# Nanobody variants against an archaeal dihydroneopterin aldolase

The target is dihydroneopterin aldolase from Archaea: MDIEDRYFKNISSRERVIFEGAITMGALFHQFVGTPVNSENAETLEKSIKEAMELQPCIEEVEVKIDRKMLEEAKSKFNYVSLNGDMLDIRVVSKYADKKAVLRMEYIEELKYPLMYVEDINE

The starting binder is a nanobody, numbered sequentially rather than by an antibody scheme: QLQLVESGGGLVQAGGSLRLSCTASGSVRNMGWFRQGPGKEREFVAYILPEVGIMYYADSVKGRFTISRDNAKNTLYLQMNSLKSEDTAVYYCAAQTYYEIGAFVWGKGTRVTVSS

Predicted structure:
Amino acid sequence: MDIEDRYFKNISSRERVIFEGAITMGALFHQFVGTPVNSENAETLEKSIKEAMELQPCIEEVEVKIDRKMLEEAKSKFNYVSLNGDMLDIRVVSKYADKKAVLRMEYIEELKYPLMYVEDINE
Amino acid sequence: QLQLVESGGGLVQAGGSLRLSCTASGSVRNMGWFRQGPGKEREFVAYILPEVGIMYYADSVKGRFTISRDNAKNTLYLQMNSLKSEDTAVYYCAAQTYYEIGAFVWGKGTRVTVSS
């Protein structure tokens, strides 16, 4: 029958936008960590991630920034580094019905950790 | 043990073409090609993330090289066109597995020599 009625009727539109944003953020991290990147191709990778993740259900916008300073500092005997969470600054906007949520991933210096969190919900 | 076996290397004149193959002995996730030229460090060439449909290239080969994968044969390909002397290198296949993020399993390489 209707997928929404069968699988999602027990959660609100607010809960739905948080869920869809969070699962997209987690999928992005899991899919792309380890990908070879350098200063020359970082912009191409940012665009590719954006385009792939914006195709996900309930996703309105994805912005990805890879920290260029960390790429230069990690430069060694190879022309690439493996993408890791410390380098990523991600913004995901999810939308369902009249609700939007903004989810973020960013390196928090005082935590020494790339934190994923819900930045804002338009109720 | 997961093994990657490359083939298709050889001697080719500048402007020519070669197709490299890499067959994996077991399950692999993302795969790619790297190369090491004479007196140079190993460098990234091309990468494929099949679950999201992304193919991704070093600027030096963009437009000339095409990466692809045949899932049924568990085989990765690199089609190399318009070859230049700068493409001379040992080409290595690399793969990520599902159980260890960030680490590559490497093949032994196949040599490509581009003569002028």

All structures and binding outcomes here are computed predictions, not measurements.

## 1. Ile54 to Gln

Changing the binder's Ile54 to Gln is worth a look, because it greatly impairs predicted binding. Ile54 rests against Phe32, Ser48 and Ala52, all in target helices. With glutamine, the binder cannot be placed reliably. A polar amide probably suits this largely nonpolar patch poorly. The starting design remains the running best.

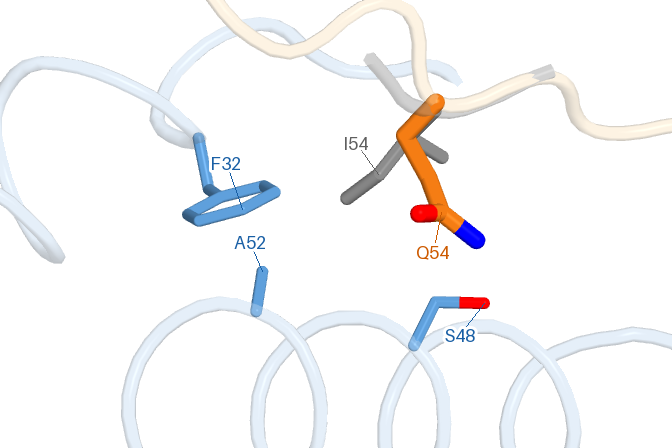
Ile54 to Gln, overlaid on the earlier design's pose, with the old side chain in gray, the new one in orange, and target Phe32, Ser48 and Ala52 in blue. The close-ups each come from a single predicted structure, whose polar contacts are dashed; the discussion ignores those that don't recur across predictions.

## 2. Tyr47 to Met

For Tyr47 to Met, the predicted effect on binding is neutral. Tyrosine covers Thr35 and Pro36 on a target strand, whereas methionine keeps only Pro36. Binder Tyr56 gains packing on that proline as binder Phe34 loses it, and binder Ile101 meets target His30. These shifts may offset one another, and the change is not kept.

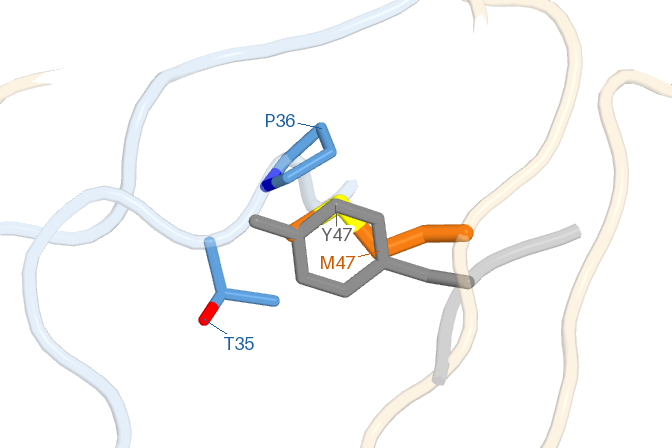
Tyr47 to Met, beside target Thr35 and Pro36.

## 3. Gly102 to Lys

With Gly102 to Lys, predicted binding holds. Glycine only grazes target Gly34 and Ser82, and lysine finds no consistent partner. The long, charged side chain presumably points into solvent, where it neither helps nor interferes. The running best is unchanged.

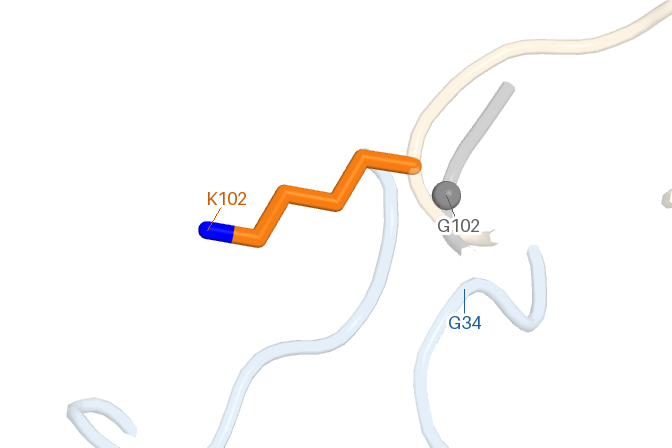
Gly102 to Lys, near target Gly34.

## 4. Arg29 to Leu

Arg29 to Leu deserves attention, because it improves predicted binding. Arginine hydrogen-bonds to the backbone of target His30, while leucine merely brushes His30 and Gln31. Elsewhere, binder Leu49 takes over from Tyr56 against target Thr35, and binder Ile101 gains packing on His30.

The contacts at position 29 do not explain the gain by themselves. One possibility is that removing a long, charged side chain lets its neighbors settle. This candidate becomes the running best.

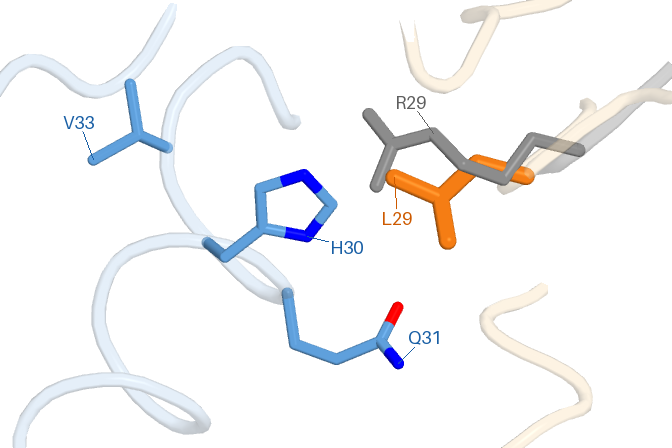
Arg29 to Leu, with target His30, Gln31 and Val33.

## 5. Asn30 to Asp

For Asn30 to Asp, the computed effect on binding is strongly unfavorable. Asparagine hydrogen-bonds to the backbone of target Gln31, and the aspartate candidate has no dependable bound arrangement. The two side chains are similar in shape, but aspartate lacks a hydrogen-bond donor and may bring negative charge up to a backbone carbonyl. Asn30 stays.

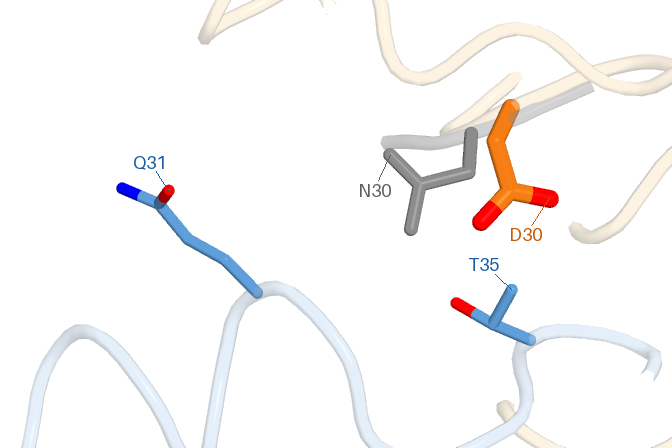
Asn30 to Asp, with target Gln31 and Thr35.

## 6. Val52 to Ala

With Val52 to Ala, predicted binding worsens. Valine touches both Gln31 and Phe32 on a target helix, but alanine reaches only Phe32. The binder also loses its contacts from Glu51 to target Gln31 and from Tyr56 to target Leu45, while gaining others with target Phe78 and His30. A lone methyl group likely fills too little space here, and Val52 is retained.

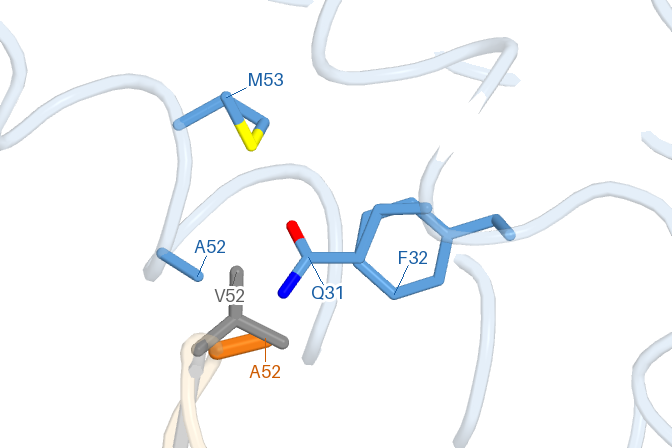
Val52 to Ala, with target Gln31, Phe32, Ala52 and Met53.

## 7. Ile54 to Ser

Ile54 to Ser is instructive, because it severely impairs modelled binding. Isoleucine's packing against target Phe32, Ser48 and Ala52 gives way to an uncertain placement of the whole binder. Serine is both smaller and more polar, so it probably cannot cover this surface. The candidate is set aside.

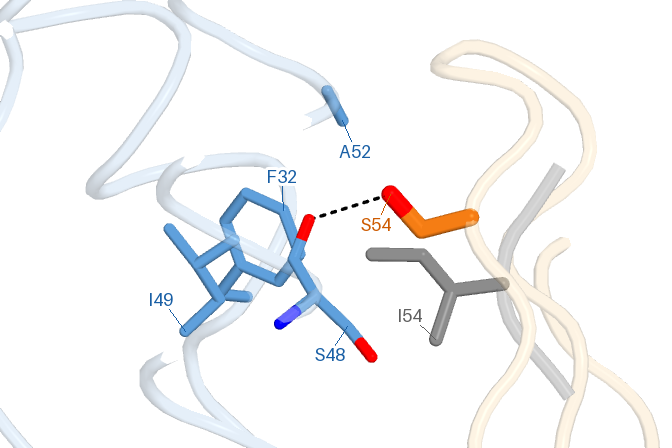
Ile54 to Ser, with target Phe32, Ser48, Ile49 and Ala52.

## 8. Phe104 to Tyr

For Phe104 to Tyr, the expected effect on binding is neutral. Phenylalanine skims target Gly34, Pro36 and Ser82, while tyrosine hydrogen-bonds to the Gly34 backbone. Target Gln31 also gains a hydrogen bond from binder Asn30 and loses one from binder Glu51. The hydroxyl's new bond may only repay the cost of leaving water. The change is not carried forward.

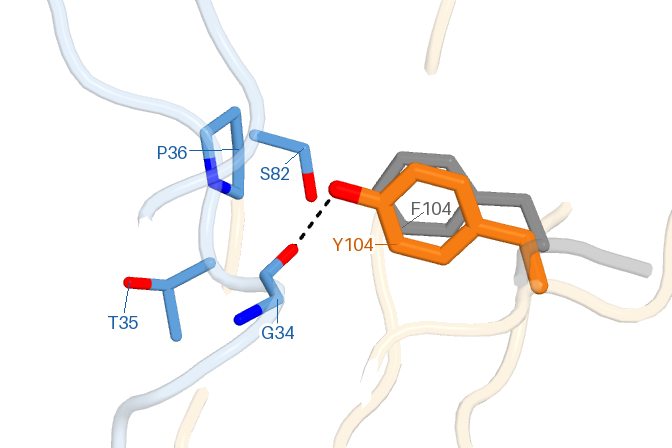
Phe104 to Tyr, with target Gly34, Thr35, Pro36 and Ser82.

## 9. Val52 to Ser

With Val52 to Ser, predicted binding worsens sharply. Valine lies against target Gln31 and Phe32, but serine yields no trustworthy complex. Since alanine does less harm, the likely lesson is that polarity beside the aromatic ring adds to the penalty for lost bulk. The running best keeps valine.

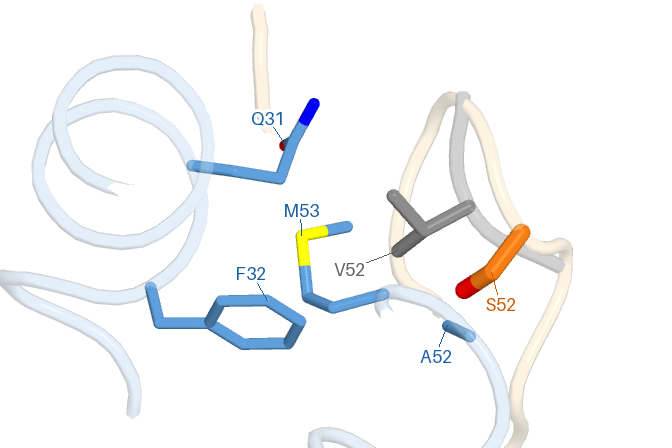
Val52 to Ser, overlaid on the earlier design's pose, with target Gln31, Phe32, Ala52 and Met53.

## 10. Glu51 to Asp

Glu51 to Asp merits a look, because it leaves predicted binding about where it is. Glutamate hydrogen-bonds to target Gln31, which the shorter aspartate scarcely reaches. Binder Asn30 picks up a hydrogen bond to that glutamine and may compensate. The Glu51 bond appears dispensable, though the running best stays as it is.

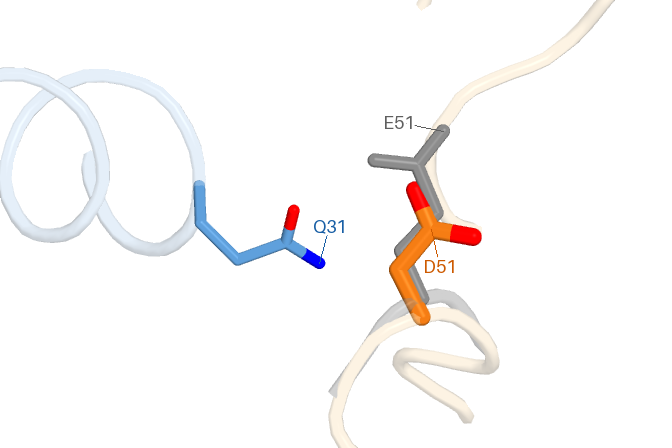
Glu51 to Asp, beside target Gln31.

## 11. Ile54 to Asp

For Ile54 to Asp, the predicted effect on binding is strongly unfavorable. Isoleucine fits against target Phe32, Ser48 and Ala52, whereas aspartate leaves the binder without a convincing position. Burying a carboxylate without a countercharge is costly, which plausibly explains the result. The change is dropped.

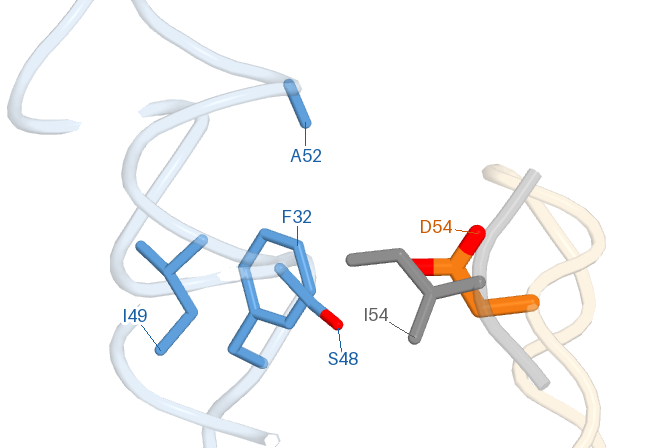
Ile54 to Asp, with target Phe32, Ser48, Ile49 and Ala52.

## 12. Ile54 to Val

With Ile54 to Val, computed binding worsens. Valine keeps the contact with target Ser48 but loses Phe32 and Ala52, and packing on target Thr35 passes from binder Leu49 back to Tyr56. The setback is smaller than with the polar replacements, suggesting that this position needs both hydrophobic character and reach. Ile54 stays.

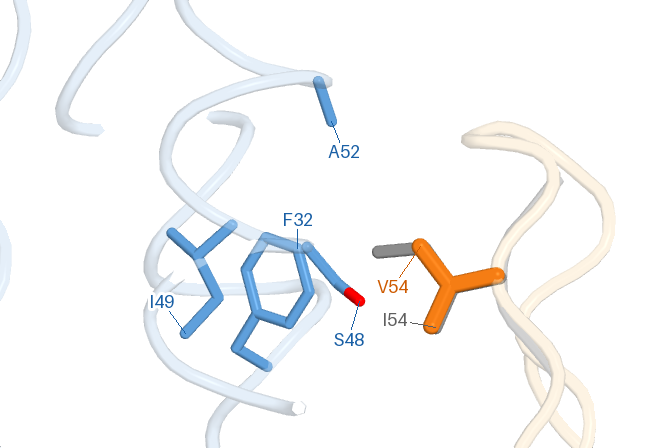
Ile54 to Val, with target Phe32, Ser48, Ile49 and Ala52.

## 13. Tyr56 to His

Tyr56 to His is worth examining, because it greatly impairs predicted binding. Tyrosine hydrogen-bonds to the backbone of target Pro36 and lies against Pro36, Asn41 and Leu45. With histidine, no reliable bound structure emerges. Its polar ring may be a poor neighbor for the proline and leucine. The running best is unchanged.

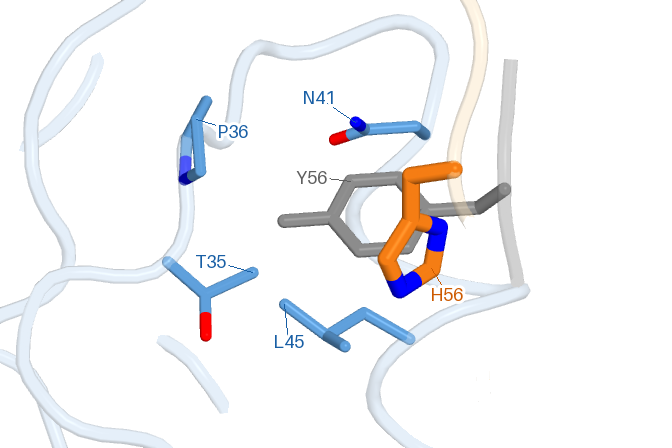
Tyr56 to His, with target Thr35, Pro36, Asn41 and Leu45.

## 14. Tyr56 to Leu

For Tyr56 to Leu, the predicted effect on binding is favorable. Leucine gives up tyrosine's hydrogen bond and close packing, making only glancing contact with target Thr35, Pro36 and Asn41. Binder Glu41 gains packing on target Phe78, while binder Glu43 and Leu49 lose theirs on target Asn79 and Thr35, respectively.

These contacts do not account for the improvement. The contrast with histidine suggests that a smaller residue suits this site if it is nonpolar. Leu56 joins Leu29 in the running best.

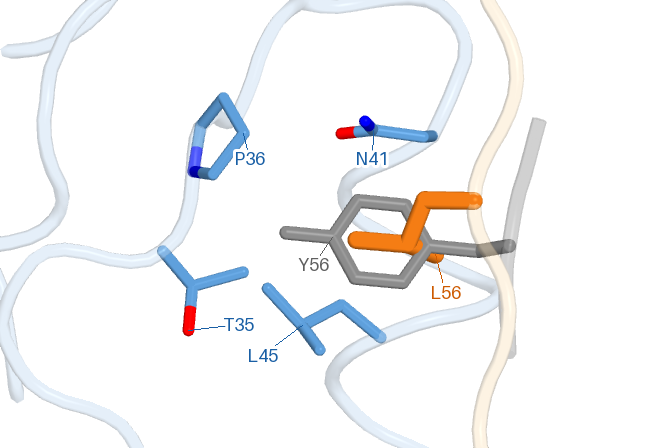
Tyr56 to Leu, with target Thr35, Pro36, Asn41 and Leu45.

## 15. Gln96 to Tyr

With Gln96 to Tyr, modelled binding worsens greatly. Glutamine hydrogen-bonds to the backbone of target Val33 and sits against Gly34. Tyrosine makes neither interaction, only grazing target His30 and Val33. The rigid ring probably cannot present a polar group where the flexible amide does. Gln96 is retained.

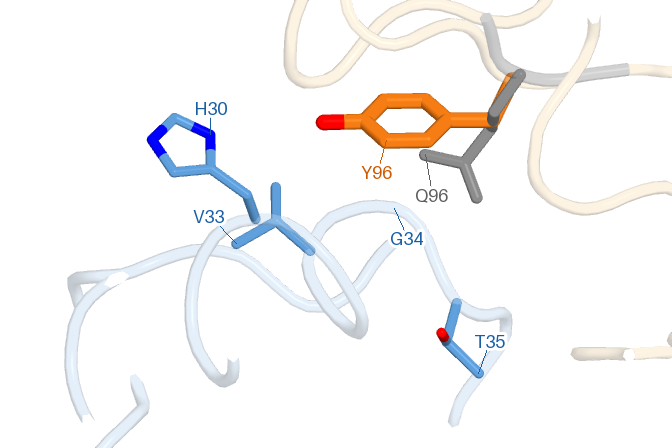
Gln96 to Tyr, with target His30, Val33, Gly34 and Thr35.

## 16. Phe104 to His

Phe104 to His is worth a look, because it improves predicted binding. In the running best, phenylalanine only brushes target Gly34 and Ser82, whereas histidine settles against Gly34. Glycine leaves the strand's backbone accessible, and a smaller, more polar ring may approach it more easily. This candidate becomes the running best.

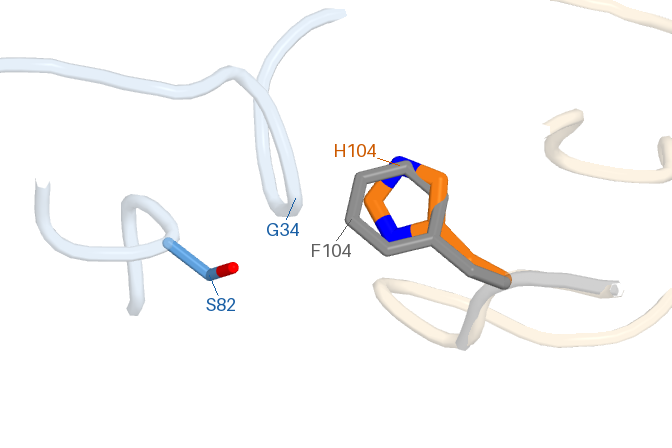
Phe104 to His, with target Gly34 and Ser82.

## The highest-ranked design

The best design overall combines Arg29 to Leu, Tyr56 to Leu and Phe104 to His. It ranks far above the start in predicted binding, and its interface is modelled with confidence.

Its sequence is: QLQLVESGGGLVQAGGSLRLSCTASGSVLNMGWFRQGPGKEREFVAYILPEVGIMLYADSVKGRFTISRDNAKNTLYLQMNSLKSEDTAVYYCAAQTYYEIGAHVWGKGTRVTVSS

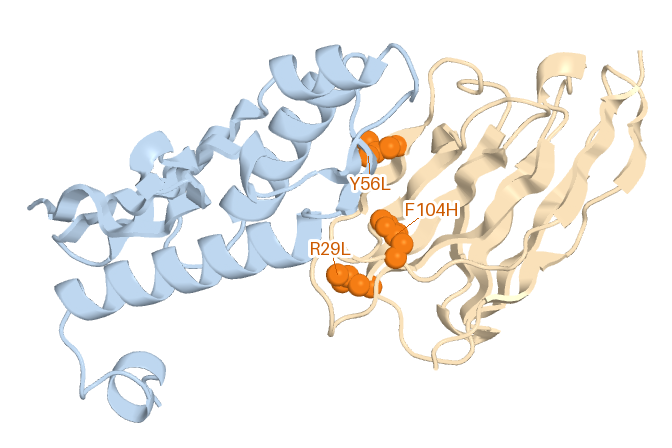
The whole final complex, with the target in pale blue, the binder in pale orange, and the side chains that differ from the start as orange spheres.

## What this target wants from a binder

The predictions favor branched hydrophobic side chains against the target's helical patch around Phe32, Ser48 and Ala52. Binder Val52 and Ile54 supply them. Smaller nonpolar replacements weaken predicted binding, and the polar or charged ones tried weaken it much more.

Along the target backbone at Gln31 and Val33, the predictions favor the hydrogen-bonding amides of binder Asn30 and Gln96. Avoid aspartate at 30 and tyrosine at 96.

At more lightly contacting binder positions, they favor leucine at 29 and 56 and histidine at 104. Histidine should be avoided at 56. An added hydrogen bond is no guarantee of a gain, and both leucines replace residues that made one.

In the final model, binder Phe34 and Phe44 also cover target Pro36 and Tyr80, and binder Ile101 meets target Phe29, His30 and Val33, though no candidate tests these positions. Binder positions 47, 51 and 102 each tolerate the one replacement tried, with no predicted benefit.